The target is a bacterial antitoxin.

Target sequence: MNERITIDANICHGKPVIKGTRVLVANILSALGSGDSIEEILNDYPNITREDIFAAIKFGGQLSRFEELPYEEKVL

Starting nanobody, numbered sequentially along the chain: QVQLVESGGGLVQPGGSLRLSCAASGFTFRYHAMNWVRQPPGKGLEWVSGIEAFLGDTVYADSVEGRFTIIRDNDKKMVYLQMTSLKTEDTAVYYCAKDNGFSSSDSLEALDHEGQGTQVTVSS

All structures here are computed, and the effects on binding are predictions that no experiment has tested.

## Mutant 1: F54N, G101P, S105R

Combining F54N in the binder's CDR2 loop with G101P and S105R in CDR3 is predicted to weaken binding greatly. Originally, Phe54 rests on the target's helical Asn27, Ser30 and Ala31, while Gly101 and Ser105 form backbone hydrogen bonds with target Arg22. The mutant has no reliable binding mode. Proline, lacking an amide hydrogen, could disrupt the backbone pairing, but its effect is not isolated.

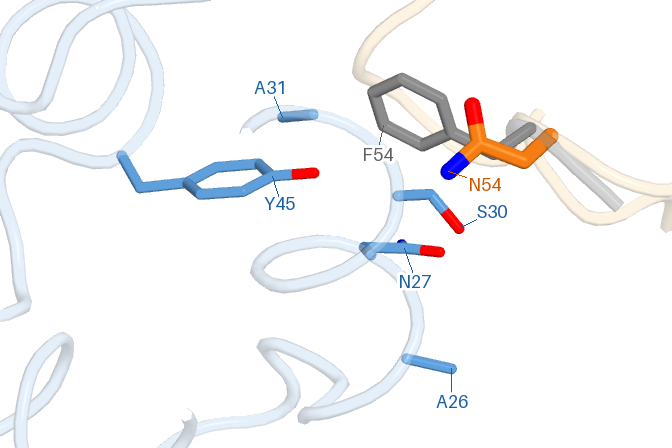
F54N overlaid on the earlier pose, with the old side chain gray, the new one orange, and target Ala26, Asn27, Ser30, Ala31 and Tyr45 blue. Dashes in these pictures mark polar contacts in a single prediction; the description keeps to bonds found in a majority of the models.

## Mutant 2: S105D

S105D alone is predicted to be tolerated, without gain, and is not kept. Both residues bond to target Arg22 through their backbone, which may explain why the new charge matters little. Binder Ala110 loses its contact with that arginine at no evident cost.

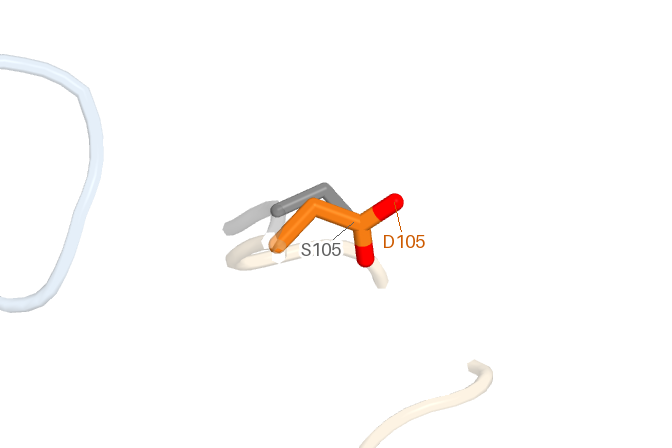
S105D, with no target residue near enough to be drawn.

## Mutant 3: F102L

Predicted affinity is essentially unchanged by F102L in CDR3. Phe102 lies against target Asn47, whereas leucine finds no lasting partner, and binder Ala110 again leaves target Arg22. The ring's contact therefore seems to contribute little. The starting design stays.

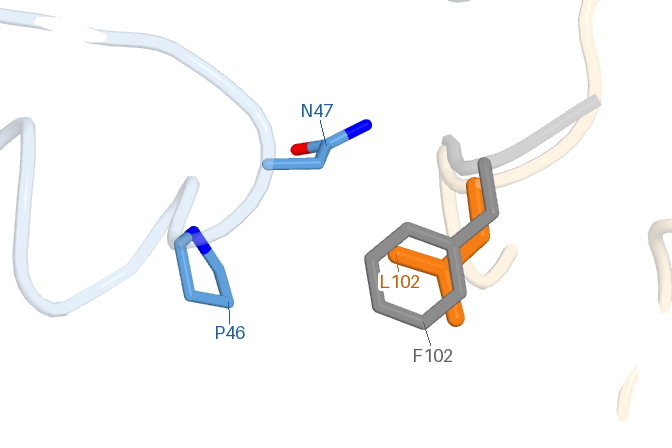
F102L beside target Pro46 and Asn47.

## Mutant 4: R30Y, G101D, S104I

With R30Y in CDR1 and G101D and S104I in CDR3, the nanobody is a much poorer predicted binder. Tyrosine cannot reproduce the salt bridge from Arg30 to target Asp36. Aspartate adds charge where Gly101 meets the target backbone, and isoleucine enlarges a serine that only grazes the surface. Any of these could matter, since the complex cannot be modeled with confidence.

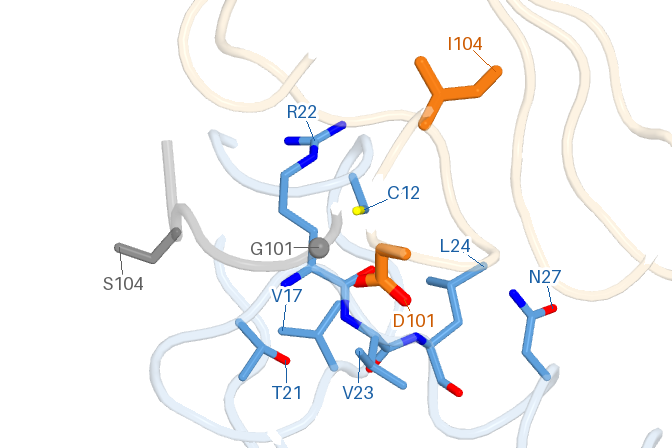
G101D and S104I overlaid on the earlier pose, with target Cys12, Val17, Thr21, Arg22, Val23, Leu24 and Asn27.

## Mutant 5: F54L, D57E, S105V

Together, F54L, D57E and S105V are predicted to be severely damaging. Leucine keeps a hydrophobic group where Phe54 meets the target helix, and glutamate keeps the charge that pairs Asp57 with target Lys15, yet no convincing complex emerges. Shape and reach may matter at these sites, or the branched Val105 may disturb CDR3.

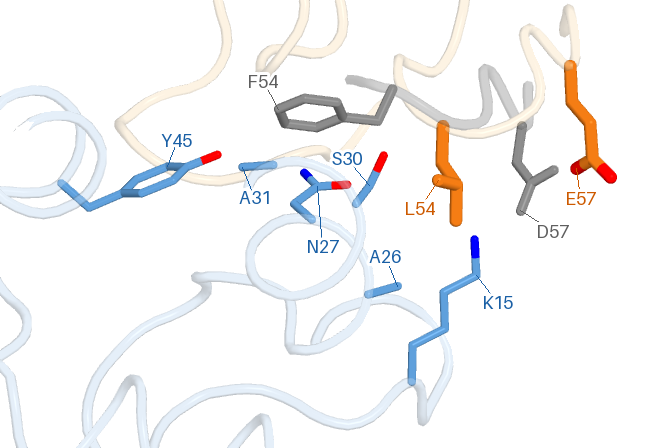
F54L and D57E with target Lys15, Ala26, Asn27, Ser30, Ala31 and Tyr45.

## Mutant 6: S103L

The CDR3 mutation S103L is predicted to strengthen binding greatly. Serine only brushes target Thr21 and Arg22, but leucine settles against the target's loop residues Ile11, Gly20 and Thr21. Its neighbors give way: binder Ser105 loses its bond to target Arg22, and binder Asp106 its contacts with target Ile11 and Cys12. Burial of nonpolar surface apparently outweighs these losses, and this becomes the best design so far.

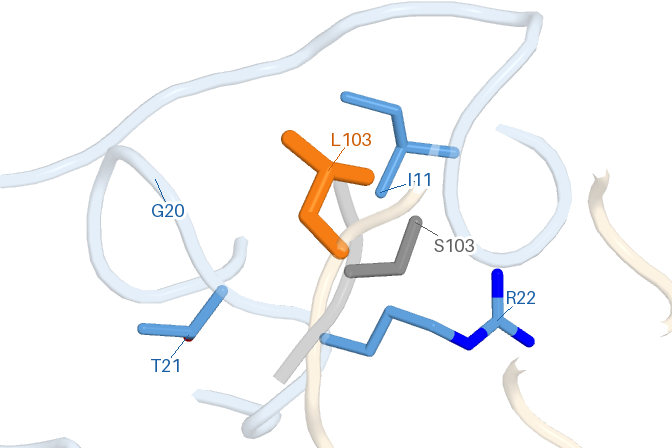
S103L with target Ile11, Gly20, Thr21 and Arg22.

## Mutant 7: E52Y

Adding E52Y in CDR2 lowers predicted affinity. Glu52 touches only target Leu24, whereas tyrosine also lies against target Lys15 and hydrogen bonds to His13 and the Cys12 backbone. These richer contacts do not explain the decline, and the mutant is set aside.

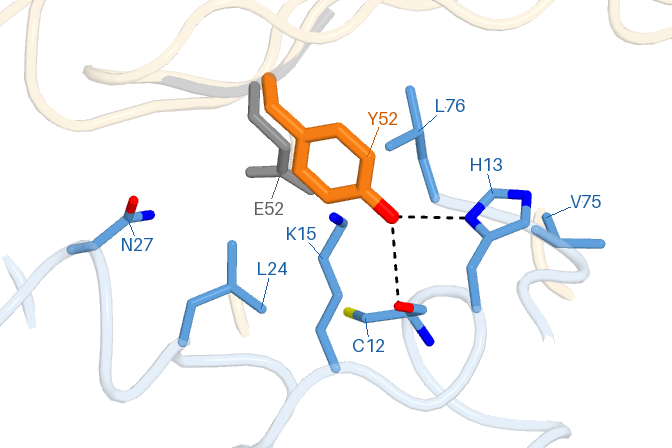
E52Y among target Cys12, His13, Lys15, Leu24, Asn27, Val75 and Leu76.

## Mutant 8: V59T

V59T, at the edge of CDR2, makes no appreciable difference to predicted binding. Threonine has nearly the shape of valine and keeps the contact with target His13, suggesting that this site accepts a hydroxyl in place of a methyl group. The best design so far still carries only S103L.

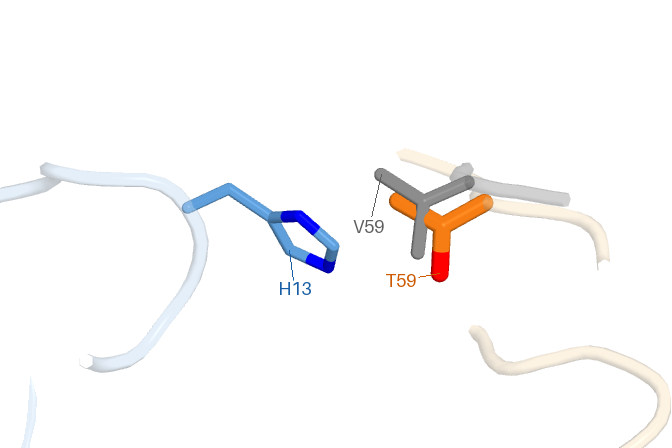
V59T next to target His13.

## Mutant 9: Y31K, E52Y, L103S

Predicted affinity falls sharply when Y31K accompanies E52Y and the reversion L103S. In CDR1, Tyr31 nestles among target Ala31, Asp36, Ile41, Asp44 and Tyr45, with hydrogen bonds to Asp36 and Tyr45. Lysine complements the acids in charge but lacks the broad ring. The mutant cannot be placed reliably, and because the other two changes are each unfavorable alone, the share due to Y31K is unknown.

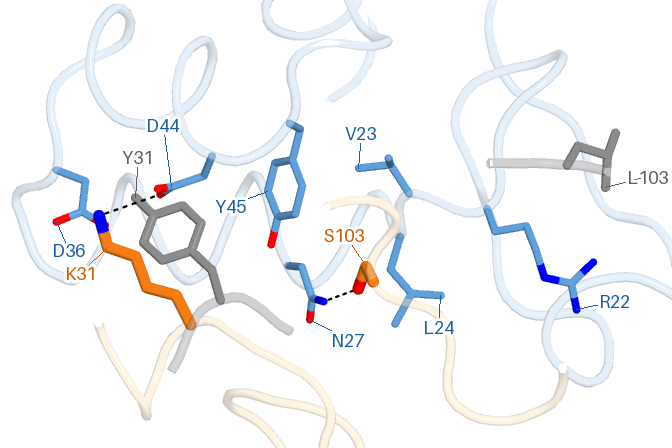
Y31K and L103S with target Arg22, Val23, Leu24, Asn27, Asp36, Asp44 and Tyr45.

## Mutant 10: H32F, E52Y, F102Y

H32F, E52Y and F102Y, one in each CDR, give a better predicted binder, and all three are carried forward. Phe32 keeps the histidine's contact with target Tyr45 and extends to Asp44. Tyr52 again bonds to target Cys12 and His13 while lying against Cys12, Lys15 and Leu24, and Tyr102 stays on target Asn47. Since E52Y alone is unfavorable, the gain presumably depends on one or both companions, which may offset its cost or improve its fit.

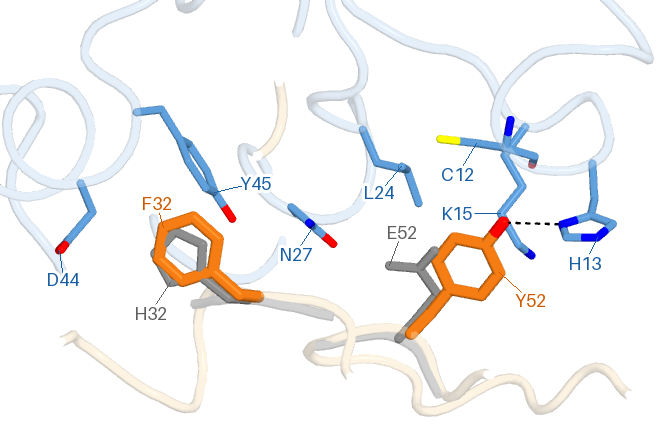
E52Y and H32F with target Cys12, His13, Lys15, Leu24, Asn27, Asp44 and Tyr45.

## Mutant 11: L103Y

L103Y is predicted to weaken binding substantially. Tyrosine gives up the leucine's fit against target Ile11, Gly20 and Thr21 and merely skims Thr21 and Arg22. Binder Phe32 also parts from target Asp44. With serine apparently too small or polar and tyrosine too large or rigid, the site seems to prefer a medium aliphatic side chain. Leucine stays.

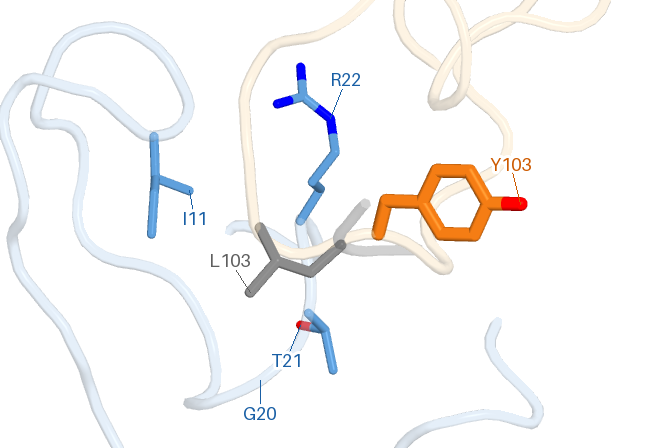
L103Y with target Ile11, Gly20, Thr21 and Arg22.

## Mutant 12: L55S

The CDR2 mutant L55S is a poorer predicted binder and is dropped. Leu55 makes only glancing contact with target Ala26 and Ser30, and serine makes none that persists. Packing is also lost between binder Phe32 and target Asp44, and between binder Asp57 and target Lys15, so the leucine may help to position other residues.

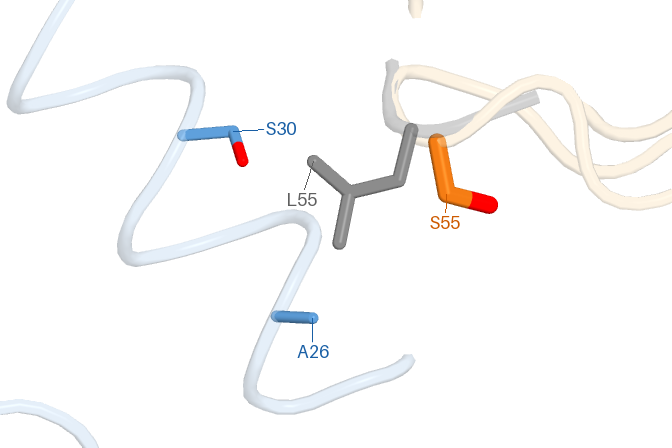
L55S near target Ala26 and Ser30.

## Mutant 13: A33S

A33S in CDR1 is predicted to be neutral and is not retained. Neither residue engages the target consistently, so the added hydroxyl probably has little to gain or disturb.

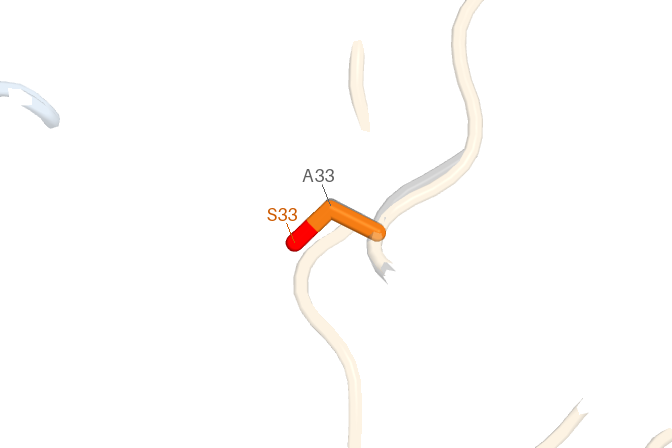
A33S, with no target residue close enough to appear.

## Mutant 14: F54V, Y102R, L103V

The combination of F54V, Y102R and L103V has far lower predicted affinity. The valines shorten two hydrophobic side chains, one facing the target helix at Asn27 and the other the patch around target Ile11. Arginine introduces charge where Tyr102 meets target Asn47. Lost packing is a plausible cause, although there is no dependable structure to confirm it.

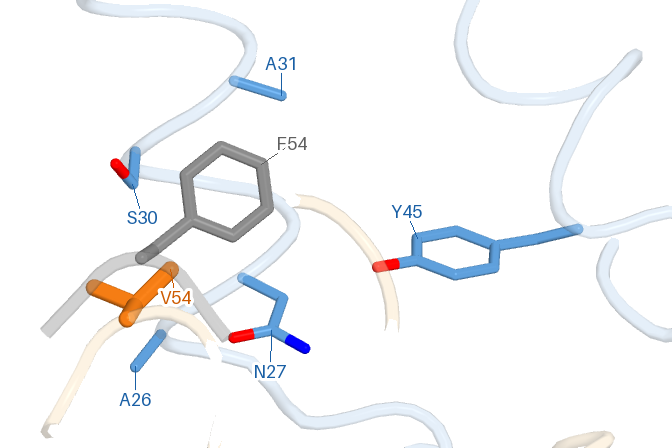
F54V with target Ala26, Asn27, Ser30, Ala31 and Tyr45.

## Mutant 15: Y31K, F32H, Y102F

Y31K with the reversions F32H and Y102F is predicted to be highly damaging, leaving the binding mode uncertain. Both restored residues support a defined complex in earlier designs, touching target Tyr45 and Asn47 respectively. Suspicion thus falls on the loss of the extensively packed binder Tyr31, though undoing the reverted mutations' earlier benefit probably contributes.

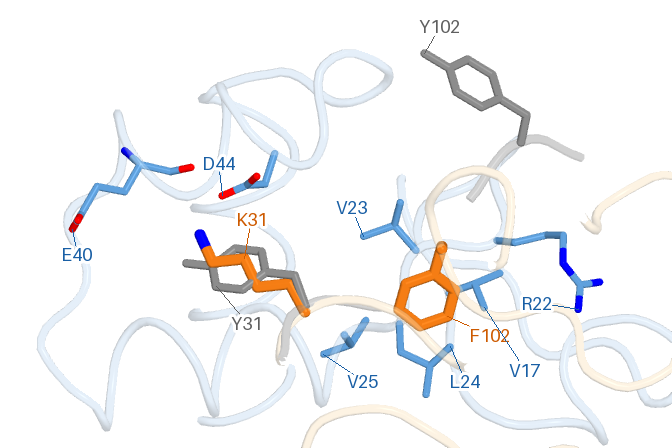
Y31K and Y102F overlaid on the earlier pose, with target Val17, Arg22, Val23, Leu24, Val25, Glu40 and Asp44.

## Mutant 16: V59T, G101N, S105D

Together, V59T, G101N and S105D are predicted to be advantageous, and all enter the best design so far. Asn101 preserves the glycine's backbone hydrogen bonds to target Arg22 and Asn47 while adding packing against Val23 and Tyr45. Thr59 remains on target His13, and position 105 has no stable contact before or after. G101N is the likeliest source of the gain, since the others are neutral in earlier designs, but it is not tested alone.

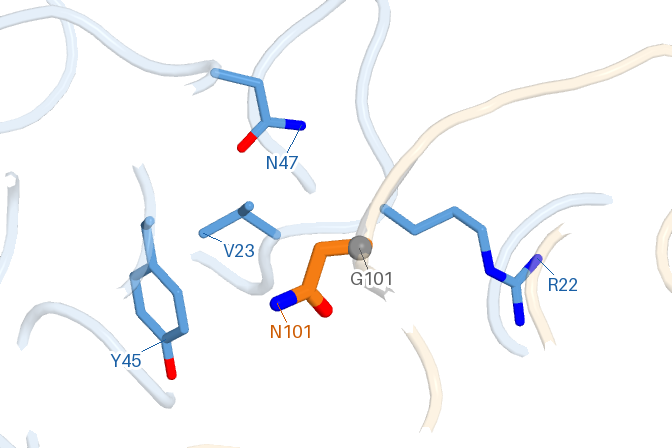
G101N with target Arg22, Val23, Tyr45 and Asn47.

## Mutant 17: Y52E, N101G, L103S

Restoring three starting residues through Y52E, N101G and L103S yields a far poorer predicted binder. Glu52 retains only target Leu24, Gly101 gives up target Val23 and Tyr45, and Ser103 withdraws from target Ile11 and Gly20. Binder Asp57 also loses its packing against target Lys15. Target Arg22 gains a backbone hydrogen bond from binder Asp105 and a salt bridge with Asp106, but these apparently cannot make up the difference.

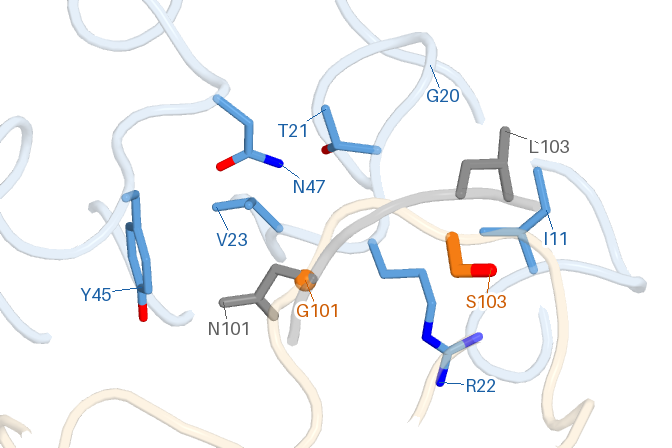
N101G and L103S with target Ile11, Gly20, Thr21, Arg22, Val23, Tyr45 and Asn47.

## Mutant 18: T28L, R30N, Y102D

T28L and R30N in CDR1, combined with Y102D, are predicted to weaken binding markedly. Leucine lacks the hydroxyl of Thr28, a hydrogen-bond partner of target Asp44, and asparagine lacks the charge that pairs Arg30 with target Asp36. Aspartate replaces the ring lying on target Asn47. No trustworthy arrangement is found, and the three effects cannot be separated.

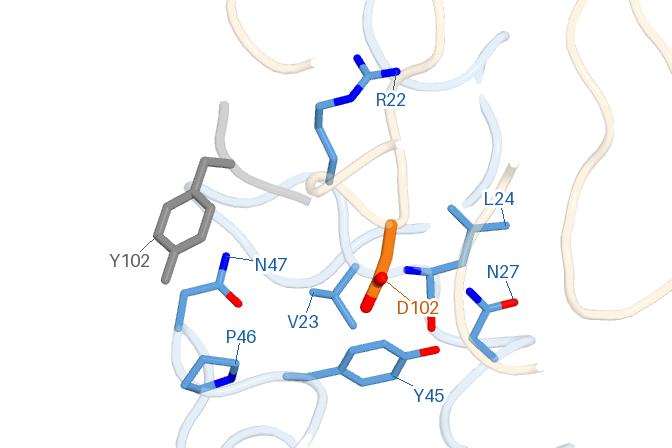
Y102D overlaid on the earlier pose, with target Arg22, Val23, Leu24, Asn27, Tyr45, Pro46 and Asn47.

## The final design

Mutant 16 is the best overall, carrying H32F, E52Y, V59T, G101N, F102Y, S103L and S105D. Its interface is modeled with confidence, and its predicted affinity is far higher than that of the starting nanobody.

Final sequence: QVQLVESGGGLVQPGGSLRLSCAASGFTFRYFAMNWVRQPPGKGLEWVSGIYAFLGDTTYADSVEGRFTIIRDNDKKMVYLQMTSLKTEDTAVYYCAKDNNYLSDDSLEALDHEGQGTQVTVSS

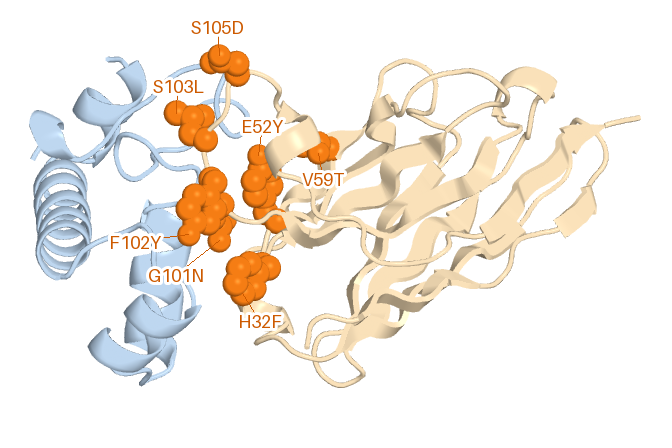
The final complex, with the target pale blue, the binder pale orange and side chains that differ from the start as orange spheres.

## What the target wants from a binder

The predictions most clearly favor leucine at binder position 103, against target Ile11, Gly20 and Thr21. Nearby, they favor a residue at 101 that keeps the backbone bonds to target Arg22 and Asn47, with asparagine offering extra packing. On the target's helices, the better designs use the binder's aromatic Tyr31, Phe32 and Phe54, supported by Leu55. They also retain polar pairs: binder Thr28 with target Asp44, and binder Arg30, Asp57 and Asp99 with target Asp36, Lys15 and Arg22 respectively. Support for these aromatic and polar roles comes from modeled contacts and combined mutations, and Asp99 is never varied.

Binder positions 33, 59, 102 and 105 accept the single changes tried, while Tyr52 appears in an improved design only in combination. The predictions disfavor serine or tyrosine at 103, serine at 55, and every tested combination that removes Arg30, Tyr31 or Phe54, including those with proline or aspartate at 101. Overall they favor well-fitted nonpolar packing with the backbone pairing at target Arg22 intact, and extra hydrogen bonds do not by themselves ensure a better predicted binder.